The site on Escherichia coli glutathione-specific gamma-glutamylcyclotransferase posed a mixed chemical problem. Near the C terminus, helices presented lysines and glutamates among hydrophobic side chains, next to a largely nonpolar tail. A nanobody had to cover the greasy surface while leaving those charges either paired or in water.

Target sequence: MITRDFLMNADCKTAFGAIEESLLWSAEQRAASLAATLACRPDEGPVWIFGYGSLMWNPALEFTESCTGTLVGWHRAFCLRLTAGRGTAHQPGRMLALKEGGRTTGVAYRLPEETLEQELTLLWKREMITGCYLPTWCQLDLDDGRTVNAIVFIMDPRHPEYESDTRAQVIAPLIAAASGPLGTNAQYLFSLEQELIKLGMQDDGLNDLLVSVKKLLAENFPDGVLRPGFA

Starting nanobody: QLQLQESGPGLVKPSETLSLTCTVSGGSVNSIDYVWSWIRQPPGKGLEWIGHILYGDDPYYNPSLKNRVTISVDTSKNQFSLKLSSVTAADTAVYYCARVSLATREVDSRGQGTLVTVSS

Every structure and binding outcome here was computed, and none was measured. Numbering runs sequentially along each chain and follows no antibody scheme. Among the residues named, those numbered up to 120 belong to the binder and all higher ones to the target.

## Variant 1: I32R and R105N

I32R with R105N gave a better predicted binder than the starting design. In CDR1, I32 had rested against target K214, whereas R32 hydrogen-bonded to the backbone of V211. In CDR3, the shorter N105 kept contact with target F221 but released P222. The new hydrogen bond may have helped, though this pair could not separate the two effects. Both substitutions were carried forward in the current lead.

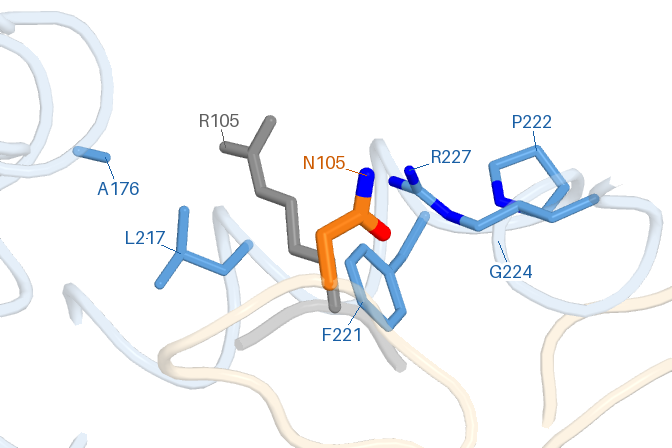
R105N is shown with the old side chain in gray, the new in orange and target residues, including F221 and P222, in blue. These views use one predicted model apiece and draw its polar contacts as dashes; the description keeps to bonds found in a majority of the models.

## Variant 2: L102I and N105K

L102I with N105K left predicted affinity about level. In CDR3, I102 retained leucine's contacts with target K214, L217 and A218 and added F190. K105 gained V225 and a hydrogen bond to the N220 backbone. Binder A103, however, lost its backbone hydrogen bond to Q187, so gains and losses may have cancelled. Neither substitution was kept.

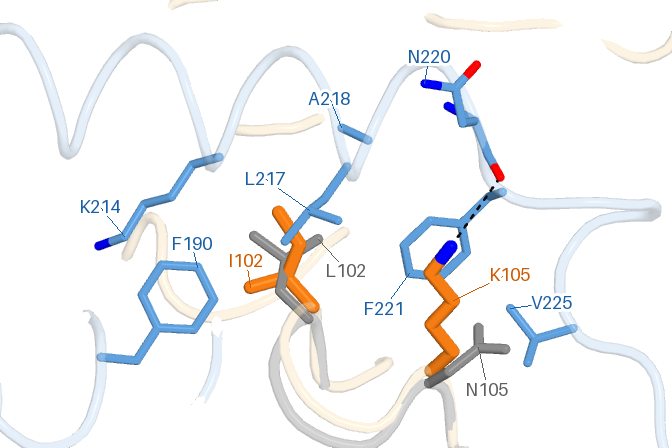
L102I and N105K are shown with target F190, L217, N220 and F221.

## Variant 3: R32I, G56D and N105K

Combining R32I, G56D and N105K made little difference to predicted binding. I32 exchanged the V211 hydrogen bond for packing against target E193 and I197. In CDR2, where glycine had no steady partner, D56 formed a salt bridge with K215, as did binder D58. K105 bonded to the L217 backbone. The new charge pairs may have offset the loss of arginine, and the current lead stood.

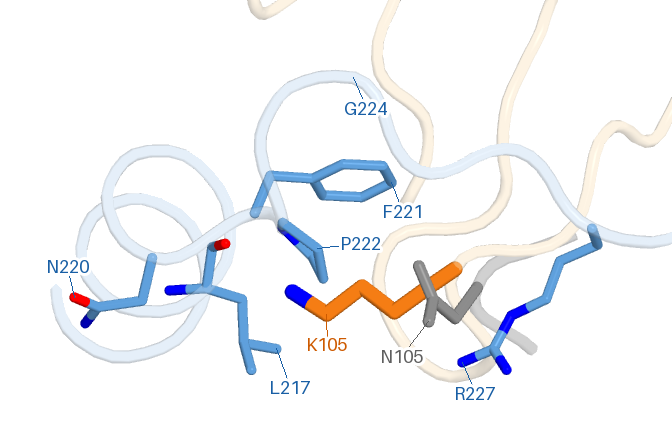
N105K is shown near target L217, N220 and F221.

## Variant 4: A98V

A98V was expected neither to help nor to hurt. At the base of CDR3, alanine had touched target F230, while valine only grazed V225. The extra nonpolar bulk apparently found nothing useful to fill, and alanine stayed.

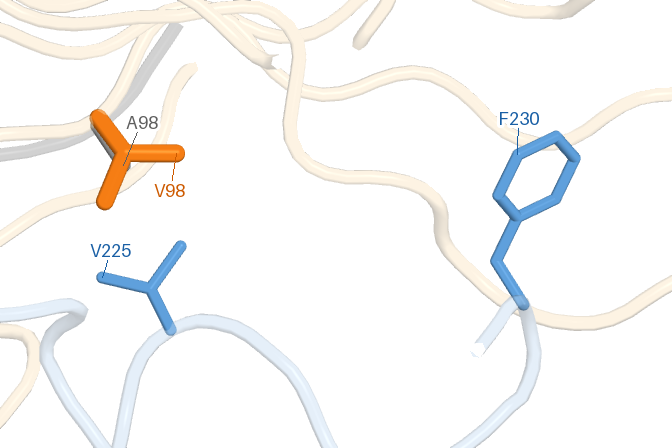
A98V is shown with target V225 and F230.

## Variant 5: Y60K

Predicted affinity rose slightly with Y60K. The CDR2 tyrosine had lain against target A218 and E219 and hydrogen-bonded to the latter. Lysine gave up A218 but stayed against E219 and bonded to its backbone. A flexible, positive side chain plausibly suited this acidic helix end. K60 joined the current lead.

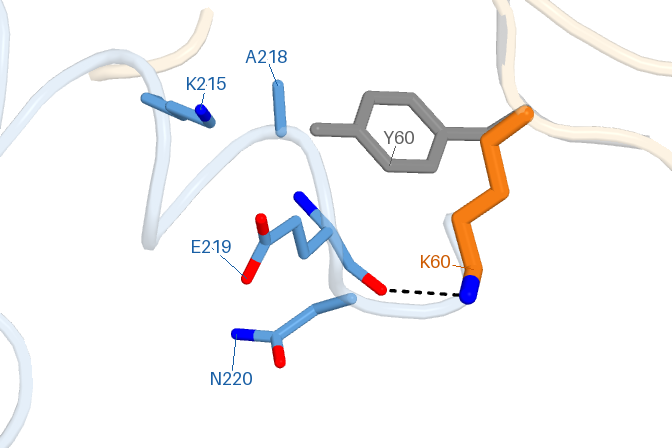
Y60K is shown beside target A218 and E219.

## Variant 6: L54F

L54F produced a far poorer predicted binder. Both side chains at this CDR2 position contacted target K214 and A218, so the contacts did not explain the drop. The larger ring gained no new partner in this setting, and the variant was set aside.

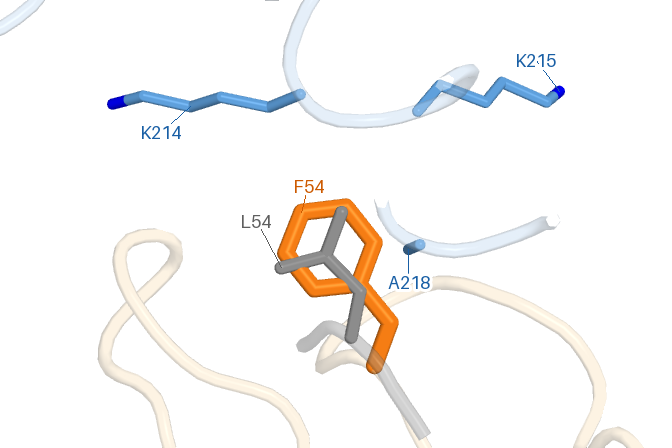
L54F is shown against target K214, K215 and A218.

## Variant 7: L102I

On its own, L102I probably lowered predicted affinity. The side chain traded target K214 for F190, and neighbouring A103 again lost its bond to Q187. Isoleucine branches closer to the backbone than leucine, which may have nudged CDR3 out of position. The current lead kept leucine.

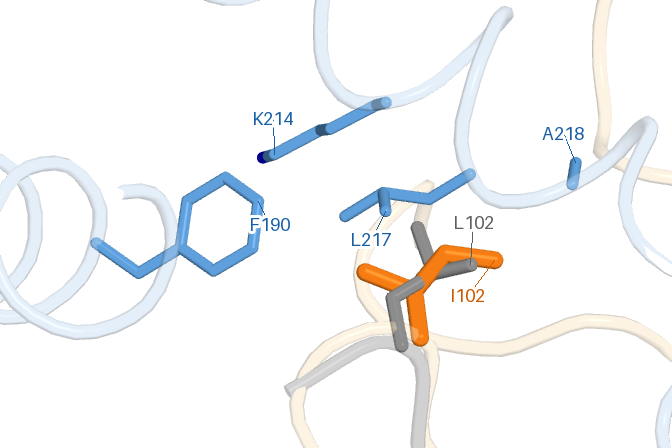
L102I is shown among target F190, K214, L217 and A218.

## Variant 8: D58S and L102I

Predicted affinity fell sharply when D58S accompanied L102I. Neither aspartate nor serine at CDR2 position 58 held a steady target contact. I102 gained F190 and lost A218, and hydrogen bonds from binder A103 to Q187 and from R110 to the F230 backbone disappeared. The larger drop than with L102I alone suggested an indirect cost of D58S here. Both were discarded.

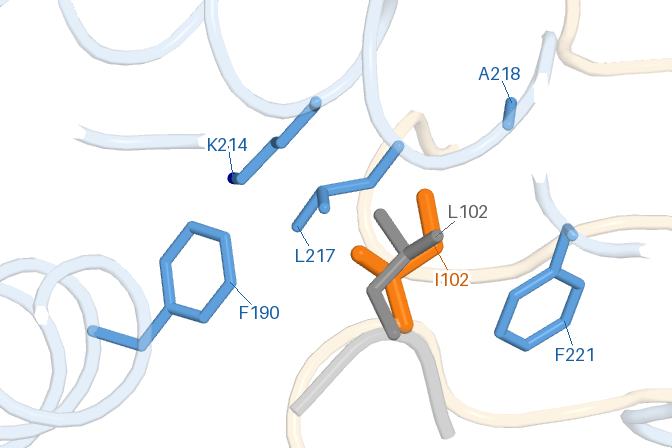
L102I is shown with target F190, K214, L217, A218 and F221.

## Variant 9: R32I

The reversion R32I was expected to hurt binding. Isoleucine settled against target K214 but had no side-chain donor to replace the hydrogen bond to V211, and binder K60 also lost its bond to E219. This isolated a benefit of arginine, probably its long polar reach, and R32 remained.

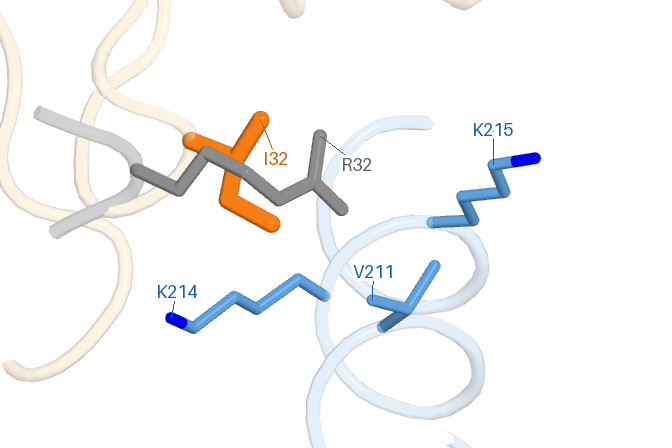
R32I is shown near target V211, K214 and K215.

## Variant 10: L54F, G56D and D58S

Together, L54F, G56D and D58S made a slightly better predicted binder. All three converged on target K215, which none of these positions had steadily contacted in the current lead. F54 lay against it while retaining K214 and A218, D56 formed a salt bridge, and S58 added a hydrogen bond. Binder R32 also gained a salt bridge to E193 and a hydrogen bond to N207, though it came near the like charge of K214.

Lysine offers a hydrocarbon stem and a charged tip, and this group appeared to satisfy both. That could explain why substitutions seen earlier in poorer variants worked together. All three entered the current lead.

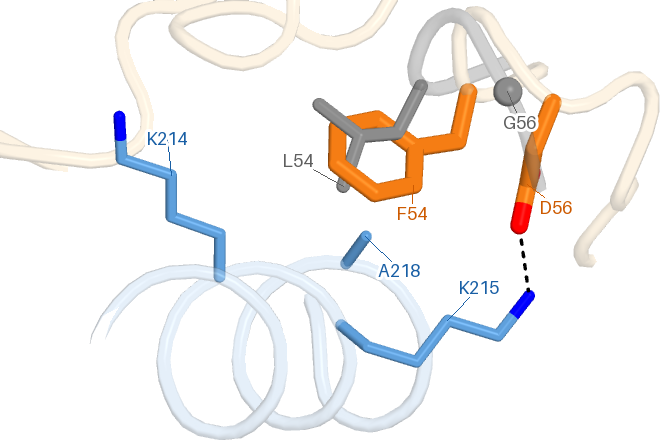
L54F and G56D are shown with target K214, K215 and A218.

## Variant 11: R32I and N105K

R32I with N105K was a much poorer predicted binder. The complex could not be modelled reliably, so the new contacts were unknown. Isoleucine could not have reproduced arginine's polar bonds to target E193 and N207, but N105, which had touched P222, changed too and might have shared the blame. The pair was dropped.

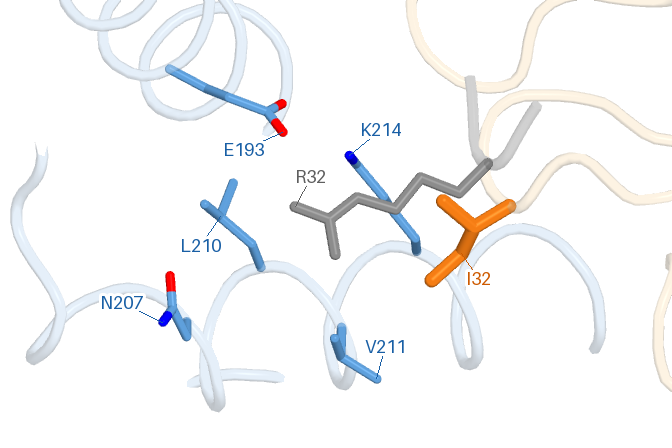
R32I is shown with target E193, N207 and K214.

## Variant 12: N105K

N105K alone caused a large fall in predicted affinity. Lysine kept target P222 and added F221, but framework residues I39 and L47 lost F230, and W49 lost P222. The longer, charged side chain may have disturbed how the tail lay across the framework. Any such cost seemed to depend on context, since earlier combinations containing K105 had been neutral. N105 was retained.

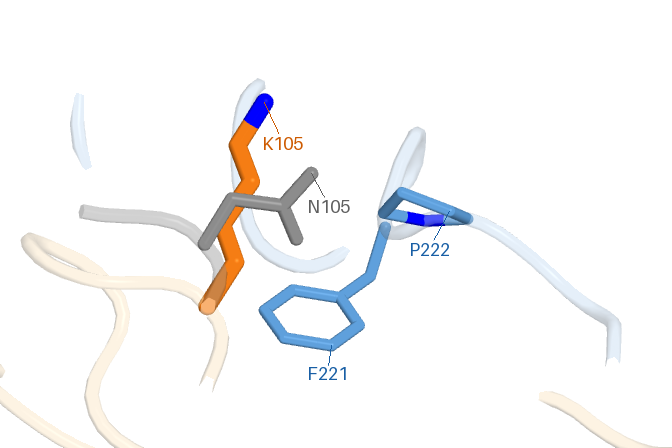
N105K is shown beside target F221 and P222.

## Variant 13: F54D, K60Y and L102I

F54D, K60Y and L102I together were expected to hurt greatly, and no dependable binding geometry emerged. Aspartate removed the ring that had covered target K214, K215 and A218, tyrosine removed the positive charge near E219, and isoleucine reshaped the side chain facing L217. Their shares could not be separated, and none was kept.

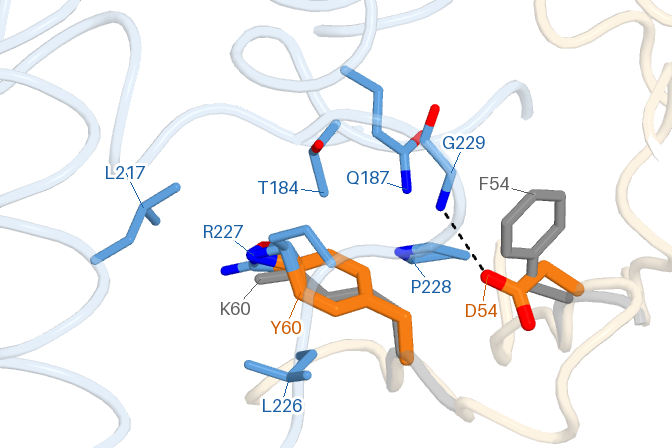
K60Y and F54D are shown with the old binder laid onto the new pose, near target Q187, L226 and R227.

## Variant 14: F54L

With F54L, predicted affinity dropped steeply. Leucine held only target K215, losing K214 and A218. The D56 salt bridge to K215 also vanished, as did hydrogen bonds from R32 to N207 and A103 to Q187. Read alongside variant 6, this suggested that phenylalanine was valuable in the company of D56 and S58 and costly with the original neighbours. F54 stayed.

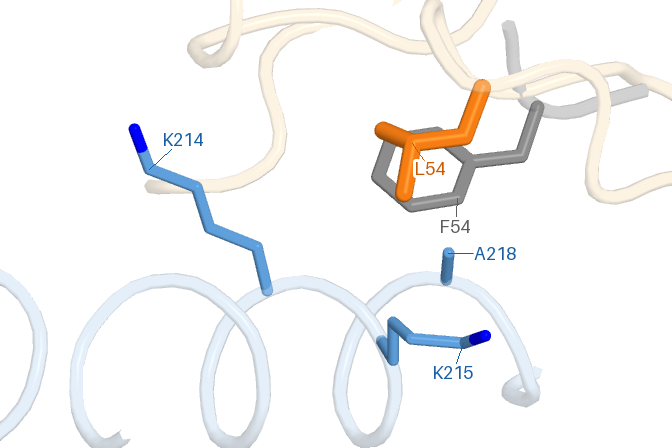
F54L is shown against target K214, K215 and A218.

## Variant 15: K60Y and L102I

Pairing K60Y with L102I yielded a far poorer predicted binder. The nanobody shifted on the target: Y60 lay against K214, K215 and A218 instead of E219, and I102 touched only F190. R32 lost its bonds to E193 and N207. Each substitution ran against an earlier single-site preference, and together they may have unseated the loops. The current lead was unchanged.

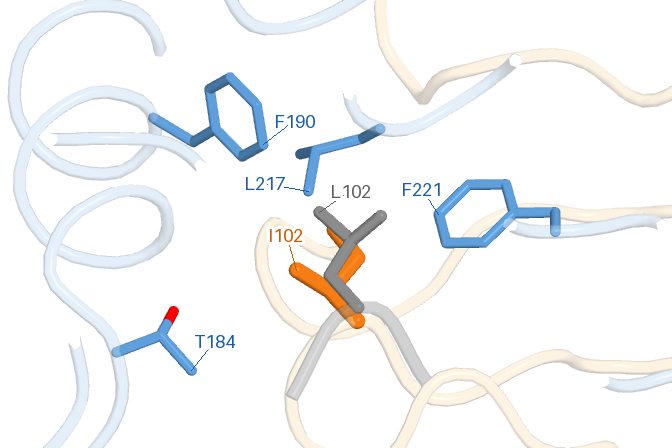
L102I is shown with the old binder superimposed on the new pose, near target F190, L217 and F221.

## Variant 16: R32K

Predicted affinity fell with R32K. Lysine preserved the charge but merely brushed target V211 and K214, with no bond to E193 or N207. Arginine's broader, multi-donor guanidinium group probably bridged partners that one amine could not, and R32 was kept.

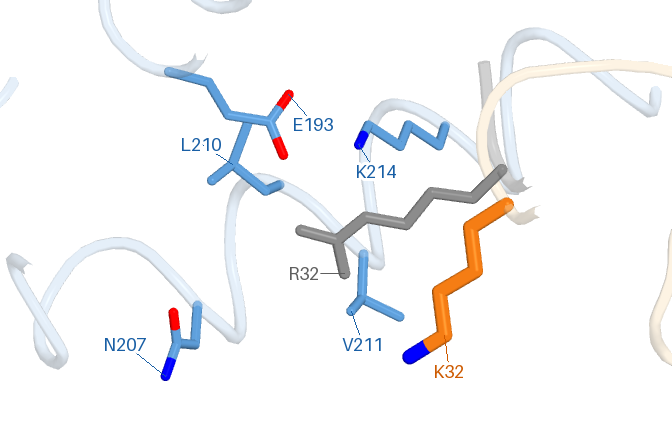
R32K is shown among target E193, N207, V211 and K214.

## Variant 17: S58Q, K60Y and V100N

S58Q, K60Y and V100N lowered predicted affinity substantially. In a shifted complex, Q58 lacked serine's bond to target K215, Y60 again left E219, and R32 lost E193 and N207. In CDR3, N100 bonded to the G224 backbone and touched V225, where valine had no steady partner. Those gains apparently did not cover the losses, and the variant was not adopted.

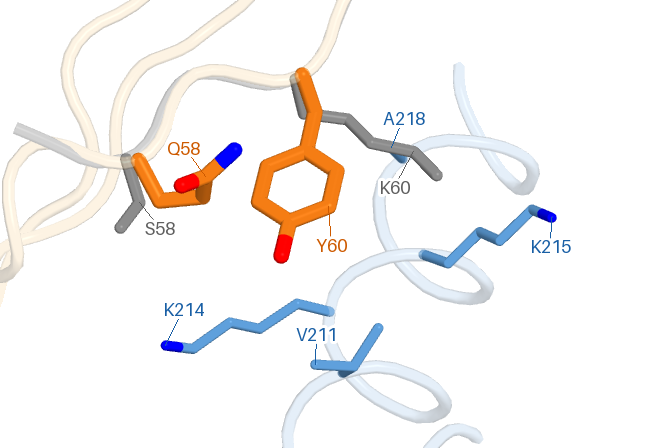
K60Y and S58Q are shown with the old binder overlaid on the new pose, near target K214, K215 and A218.

## The resulting design and the target's preferences

The best design was variant 10, carrying I32R, L54F, G56D, D58S, Y60K and R105N. It was a far better predicted binder than the start, with an interface modelled at moderate confidence.

Final sequence: QLQLQESGPGLVKPSETLSLTCTVSGGSVNSRDYVWSWIRQPPGKGLEWIGHIFYDDSPKYNPSLKNRVTISVDTSKNQFSLKLSSVTAADTAVYYCARVSLATNEVDSRGQGTLVTVSS

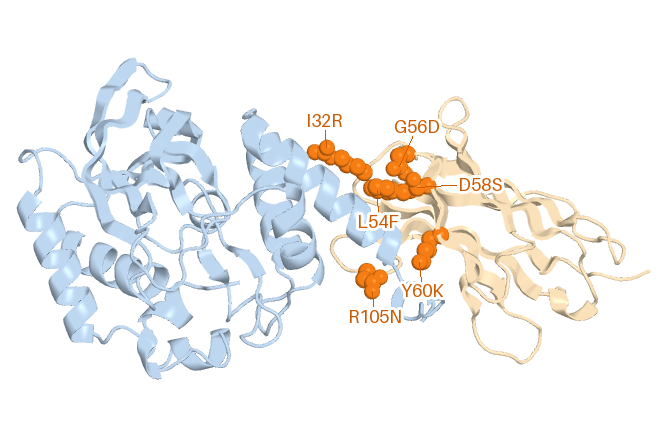
The whole final complex is shown with the target in pale blue, the binder in pale orange and the substituted side chains as orange spheres.

The predictions favored arginine at binder position 32, reaching target E193 and N207, and, more mildly, lysine at 60 beside E219. Around target K215 they favored a set best moved together: aromatic F54, acidic D56 and small, polar S58. In CDR3 they preferred leucine at 102 against the helix, with the A103 backbone bonded to Q187, and neutral asparagine at 105 beside P222. Binder I39, L47, Y96, V107 and R110 covered target F230, and D33 paired with K214, although these positions were never varied.

In this background, the predictions argued against isoleucine or lysine at 32, leucine at 54, lysine at 105, and tyrosine at 60 combined with isoleucine at 102. They also warned against introducing F54 without its CDR2 partners, or valuing a new local contact without checking what the rest of the interface gave up.